# Mutating a minibinder against a bacterial DUF4440 protein

An aspartate sits at the end of a helix on the target, a bacterial DUF4440 domain-containing protein, just before a short loop that carries a glycine and another aspartate. The binder is a helical miniprotein of 85 residues. Every structure and outcome here is a computer prediction, and none is measured.

Target sequence: MTAPQSDRGTGEREQFLRWLEGTLHAAELALHDGDAEPRRALWSRQEPVSVLGAWRTAIGQEEVGALFTDLGRSFSECTSYSFELLAYDVVGDMAYTAGLEHTSTSVDGEPRTYTLRATQVYRREDGAWRVVHRHGDTVVVEPAATPVSPPEWAATTTGGGSA

Starting binder: MAERILAVLDRLAGEPRVTVEEIAAALLEELGPEFLPEGLSYERIRRRLRRQAAVLKIYFDEDAESIRQYVRRRADFFERKLRRR

This is the structural model for those sequences.
Amino acid sequence: MTAPQSDRGTGEREQFLRWLEGTLHAAELALHDGDAEPRRALWSRQEPVSVLGAWRTAIGQEEVGALFTDLGRSFSECTSYSFELLAYDVVGDMAYTAGLEHTSTSVDGEPRTYTLRATQVYRREDGAWRVVHRHGDTVVVEPAATPVSPPEWAATTTGGGSA
Amino acid sequence: MAERILAVLDRLAGEPRVTVEEIAAALLEELGPEFLPEGLSYERIRRRLRRQAAVLKIYFDEDAESIRQYVRRRADFFERKLRRR
């Protein structure tokens, strides 16, 4: 017998989303503009913490701190940052997000526009949300394992992009 | 720059639930006329100060020493951000 479904998490989900879209978003903008310290401040001060990044893995407070320092030195001139939320949940004092990060900034002085798949795990600590884990990686294009040709009518419409 | 930002934050520290909007308004009043460079609109500077206020709010909720250290380290960064076209 499963417990009855409860709707008591609705307010907590709304509060988490407000924090995500306000506080975390501001810290992400700062990071991508060369100021990693706000993003670092939103990271848990407990152990364990971890980052599985596209270019570097960091385990524990010292390595995560060093990673954010290096990212702050690498990023500058951010023109846009957005997180496209695809999935999330909040369960008690834990939460996760999964989605796509769309970024236009300069990396080591070179303008870049890119997308990362990002999953983050959060824990509420002393009344505030903190990040405890991040996995962020490039979008991998899988080889077609079973190619299916489009129908003839669809092939004539697949070359258009939107402006 | 640092000491002016710190003075704004010190005035707000006695309030139990300072919001991002309140920090932004106080920063705009203190810094806006001096840091509205030619060619930038009032709305653009207001938006930039609001973003800085959101960042400062993170530290405001931590402790006063963290705020002080952060602001002193990043004052030149904040000034460049306000002037960036």

The starting design cannot be placed on the target with confidence. Each mutant is made from the best design so far, the incumbent, and compared with it. All mutations are in the binder.

## 1. L6A/Q52R

Does L6A/Q52R leave predicted binding unchanged? No, it goes down. The mutant shortens a leucine in helix 1 and puts a positive charge in helix 3. Neither it nor the starting design docks reliably, so contacts cannot explain the drop.

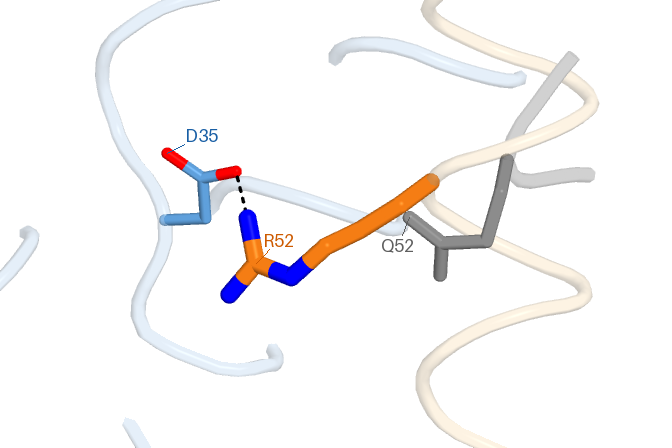
Binder mutation Q52R near target D35, with the old side chain in gray, the new one in orange and target residues in blue. Only one of the repeated predictions is pictured each time, with dashes for its possible hydrogen bonds; the description keeps to bonds found in a majority of the models.

## 2. E62D/Y70A

Is E62D/Y70A predicted to be beneficial, detrimental or neutral? Detrimental. Position 62 in helix 3 keeps its negative charge on a shorter side chain, while position 70 in helix 4 loses its aromatic ring. The placement stays uncertain, leaving the cause open.

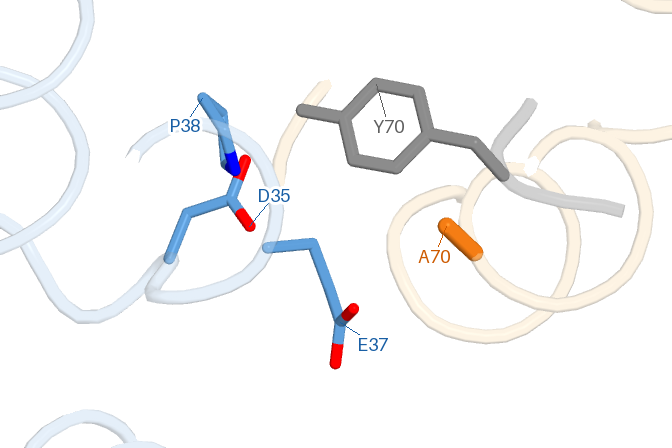
Binder mutation Y70A with target D35, E37 and P38.

## 3. I58L/R74M/F77L

Does I58L/R74M/F77L favor or disfavor the modelled complex? It disfavors it. Helix 3 exchanges isoleucine for its isomer, and helix 4 gives up a positive charge and an aromatic ring. There is no dependable interface in which to trace the effect.

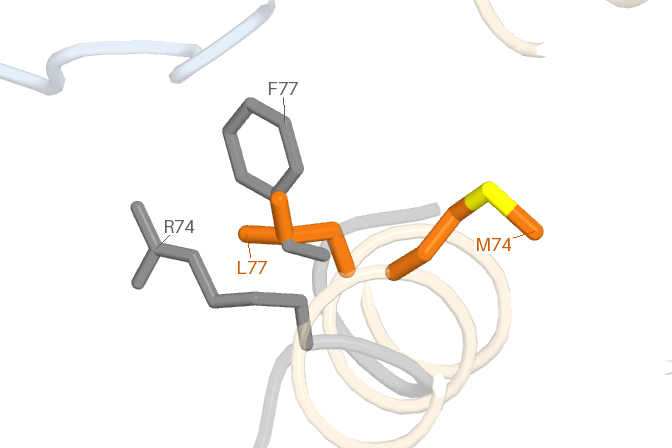
Binder mutations R74M and F77L, with the old binder laid onto the new pose and no target residue close enough to draw.

## 4. V55A/K81P

Is the V55A/K81P mutant expected to hold the target as well as before? No, less well. V55A trims a side chain in helix 3, and K81P puts proline in helix 4. Proline lacks the backbone NH that a helix uses for hydrogen bonding and may distort this one, but the docking is too uncertain to tell.

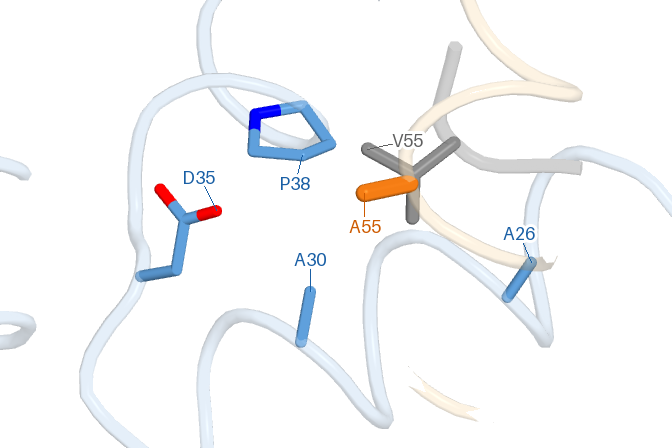
Binder mutation V55A with target A26, A30, D35 and P38.

## 5. R74Q/F77L

In which direction does R74Q/F77L push predicted binding? Downward. Helix 4 again loses a charge and a ring, this time with a polar residue at 74. No trustworthy contacts emerge to explain it, and the starting design remains the incumbent.

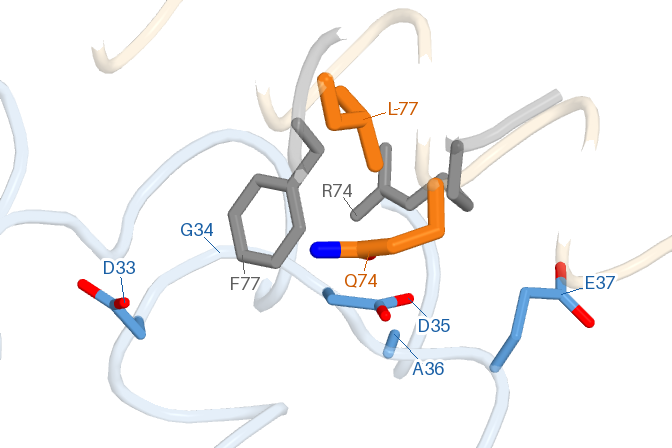
Binder mutations R74Q and F77L with target residues D33 through E37.

## 6. E15R/L28A/E62M

Does E15R/L28A/E62M leave computed binding where it was? No, it rises sharply, and the binder now settles into a credible position. M62 in helix 3 rests against target A41. Neither R15, in a loop, nor A28, in helix 2, keeps in touch with the target.

A flexible, nonpolar methionine plausibly suits alanine's methyl group better than glutamate does. The mutant also sheds negative charge, which may help near an acidic surface. No mutation is tested alone, so none can claim the gain. All three carry forward in the new incumbent.

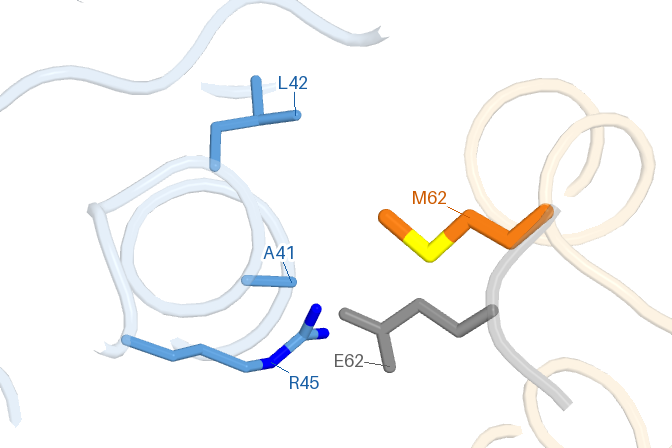
Binder mutation E62M with target A41, L42 and R45.

## 7. R17N/Q52R

Should R17N/Q52R be expected to help, hurt or do nothing? It helps. Q52 has no lasting contact with the target, whereas R52 forms a salt bridge with target D33. Loop position 17 stays out of the interface before and after.

The new charge pair is the likeliest explanation, though R17N may contribute. Q52R also appears in the weaker mutant 1, so any benefit seems to depend on the rest of the sequence. Both mutations join the incumbent.

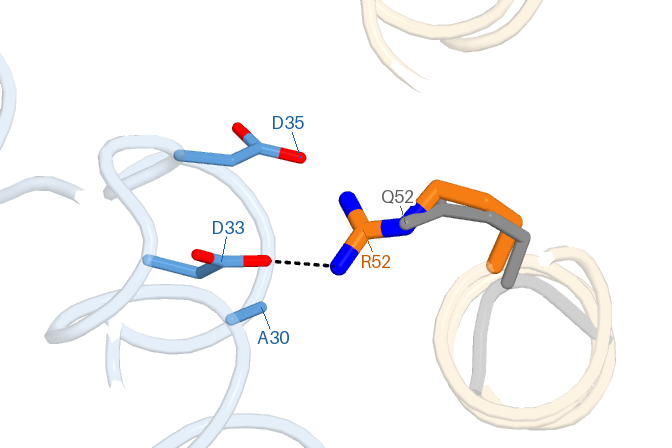
Binder mutation Q52R with target A30, D33 and D35.

## 8. V55A/I67A

Is the predicted complex favored or disfavored by V55A/I67A? Favored. V55 lies against target P38, which the smaller A55 only grazes. Position 67, in helix 4, makes no sustained target contact with either side chain.

The contacts do not explain this gain. Smaller side chains might let the helices settle more comfortably, but V55A is also part of the weaker mutant 4, alongside K81P, and its own effect is unknown. This mutant becomes the incumbent.

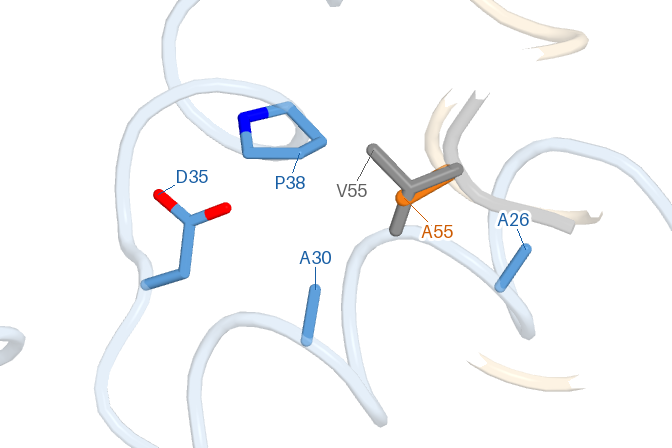
Binder mutation V55A with target A26, A30, D35 and P38.

## 9. A54G/R74H

Does the A54G/R74H mutant keep its grip in the model? No, it holds far less well and no longer docks convincingly. In the incumbent, R74 hydrogen-bonds to the backbone of target G34, lies along D35 and E37, and forms a salt bridge with D35. Binder A54 just brushes target A26.

Histidine is shorter and mostly uncharged, so it probably cannot do arginine's work at this acidic loop. Glycine may also loosen helix 3. The incumbent stays.

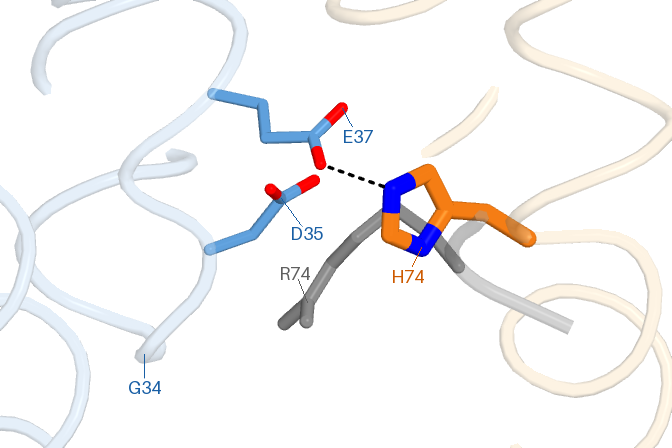
Binder mutation R74H with target G34, D35 and E37.

## 10. I58R/K81F

Which way does I58R/K81F move predicted binding? Steeply downward, and the binder's position becomes uncertain. I58 nestles against a nonpolar patch formed by target A26, A27 and L42. K81 lies against target D33, hydrogen-bonds to its backbone and forms salt bridges with D33 and E77.

The mutant brings a charge to the nonpolar patch and a nonpolar ring to the acids. Either mismatch could account for the loss.

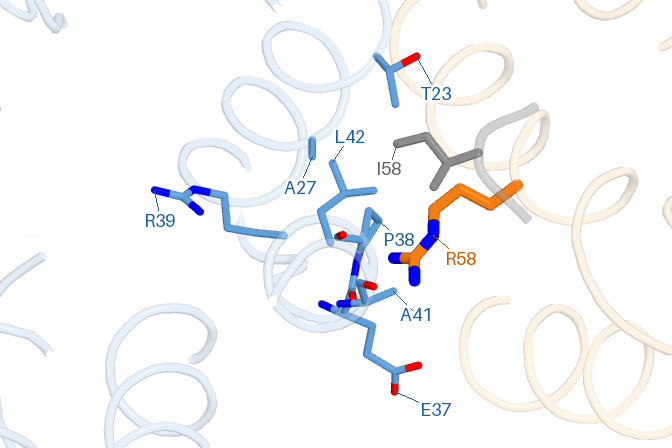
Binder mutation I58R, laid onto the earlier design's pose, with target residues including A27, P38, A41 and L42.

## 11. R50E/I58G

Is modelled binding unaffected by R50E/I58G? No, it falls a long way, and no reliable docking remains. Glycine leaves no side chain to cover target A26, A27 and L42, and it tends to destabilize helices. That makes I58G the likelier cause. Binder R50 has no stable target contact, although reversing its charge could still matter near so many acids.

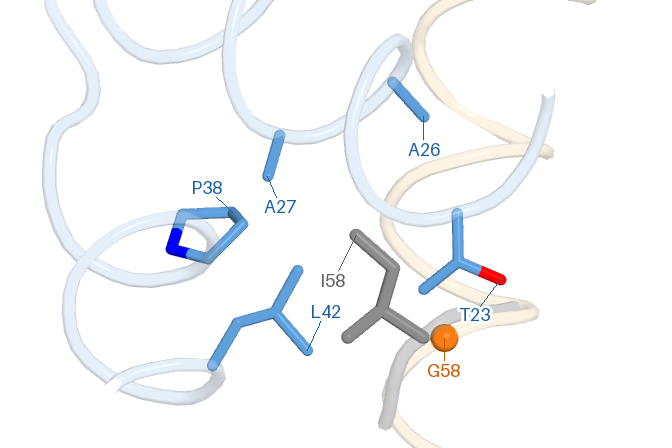
Binder mutation I58G, laid onto the earlier design's pose, with target T23, A26, A27, P38 and L42.

## 12. R73I/F77L

Does the prediction class R73I/F77L as beneficial, detrimental or neutral? Strongly detrimental, with the placement now in doubt. In the incumbent, R73 forms a salt bridge with target E37, and F77 lies across target D33, G34 and D35.

Isoleucine cannot pair with an acid. Leucine lacks the flat ring that probably suits the surface around a glycine, where the backbone is exposed. Both losses may contribute.

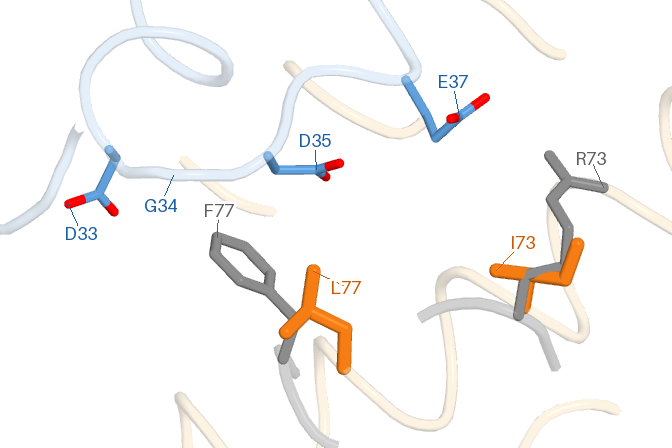
Binder mutations R73I and F77L with target D33, G34, D35 and E37.

## 13. A54E/Y70V/R73K

Does A54E/Y70V/R73K make the computed complex more or less favorable? Much less, and the model loses confidence in the arrangement. Y70 hydrogen-bonds to target D35 and presses against D35 and P38, a job for which valine has neither the hydroxyl nor the reach.

Lysine at 73 keeps the charge but may not reach target E37 as arginine does. Glutamate at 54 brings an acid close to nonpolar target A26. These effects cannot be separated.

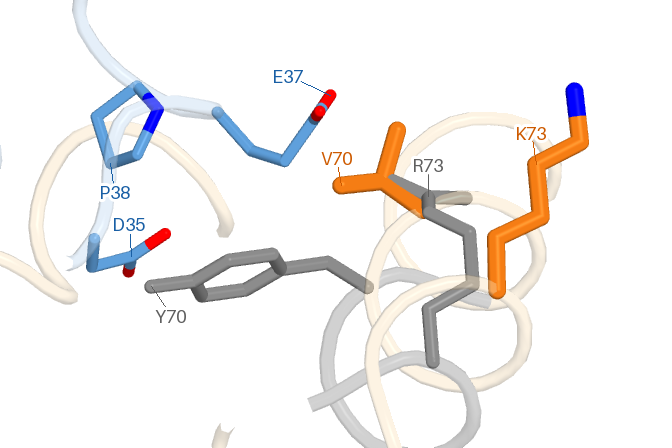
Binder mutations Y70V and R73K with target D35, E37 and P38.

## 14. A54M/M62V/F77L

Is the A54M/M62V/F77L mutant predicted to hold on as firmly as the incumbent? No, far less firmly. M54 does gain contact, leaning on target A26 and L29. However, V62 loses methionine's contact with target A41, and L77 keeps D35 but lets go of D33 and G34.

The shorter side chain at 62 and the missing ring at 77 seem to cost more than M54 adds, if it helps at all. Extra contact at one position does not guarantee a better design.

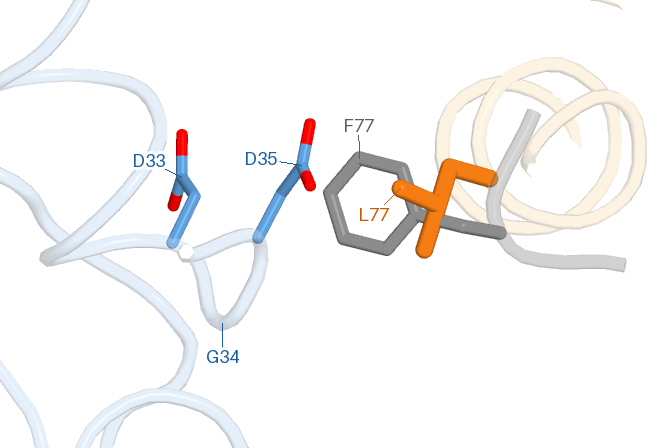
Binder mutation F77L with target D33, G34 and D35.

## 15. Y59M/Y70K

Where does Y59M/Y70K send expected binding? Far downward, leaving no dependable placement. In the incumbent, Y59 hydrogen-bonds to the backbone of target E37 and sits against P38 and A41, while Y70 meets D35 and P38.

Aromatic rings pack well against proline, and this mutant removes both from around P38. Lysine could in principle pair with D35, but its charge does not rescue the design.

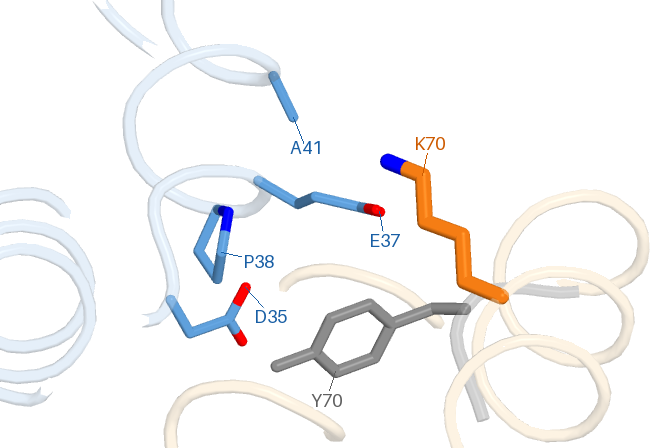
Binder mutation Y70K, laid onto the earlier design's pose, with target D35, E37, P38 and A41.

## 16. R51E/A54P

Does predicted binding stay the same with R51E/A54P? No, it drops heavily, and the docking becomes unreliable. R51 forms a salt bridge with target D33 and hydrogen-bonds to the backbone of target C78. Glutamate would be expected to repel D33, and proline at 54 may kink helix 3. Either could be enough.

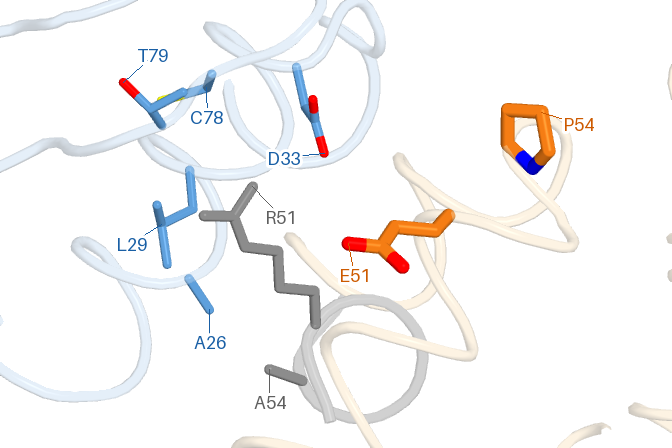
Binder mutations R51E and A54P, laid onto the earlier design's pose, with target A26, L29, D33, C78 and T79.

## 17. R51Y/Y59E

Is R51Y/Y59E a gain, a loss or neither in the model? A large loss, with no credible docking. Tyrosine at 51 cannot form a salt bridge with target D33. Glutamate at 59 removes the ring from target P38 and A41 and puts a negative charge near E37. Both plausibly hurt, and the incumbent stands.

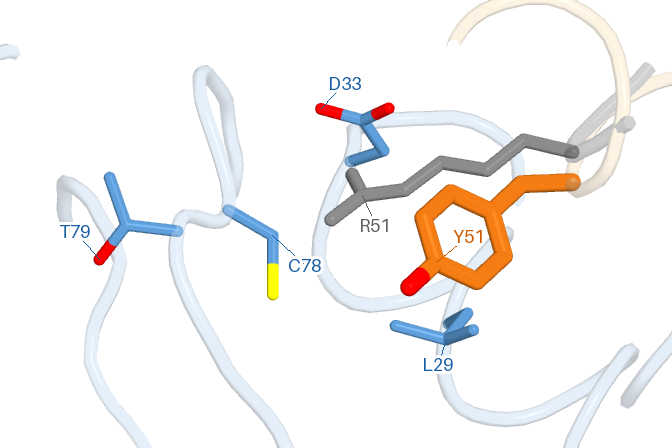
Binder mutation R51Y, laid onto the earlier design's pose, with target L29, D33, C78 and T79.

## What this target wants

The best design is mutant 8, which carries E15R/R17N/L28A/Q52R/V55A/E62M/I67A. Its predicted binding is far better than that of the start, and its interface is modelled with confidence.

Final binder: MAERILAVLDRLAGRPNVTVEEIAAALAEELGPEFLPEGLSYERIRRRLRRRAAALKIYFDMDAESARQYVRRRADFFERKLRRR

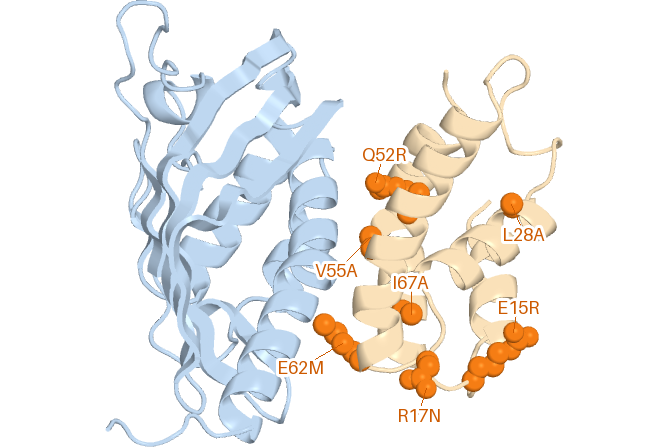
The final complex, with the target in pale blue, the binder in pale orange and the side chains that differ from the start as orange spheres.

The predictions favor long, positive side chains on binder helices 3 and 4 facing the target's acids. Binder R51, R52 and K81 gather around target D33, with R51 also reaching the C78 backbone and K81 reaching E77. Binder R74 pairs with target D35, and R73 with E37.

They also favor aromatic and nonpolar side chains alongside those charges. Binder Y59 and Y70 pack against target P38 while making hydrogen bonds, and F77 covers the D33–G34–D35 stretch. Binder I58 fits the target's A26/A27/L42 patch, and M62 reaches A41. The best design has alanine at 54, 55 and 67.

The predictions argue against removing or reversing the positive interface charges, replacing the aromatic rings, putting a charge at 58, shortening 62, or adding glycine or proline to the contact helices. Every mutant combines mutations, so these preferences are inferences from contacts and combined outcomes.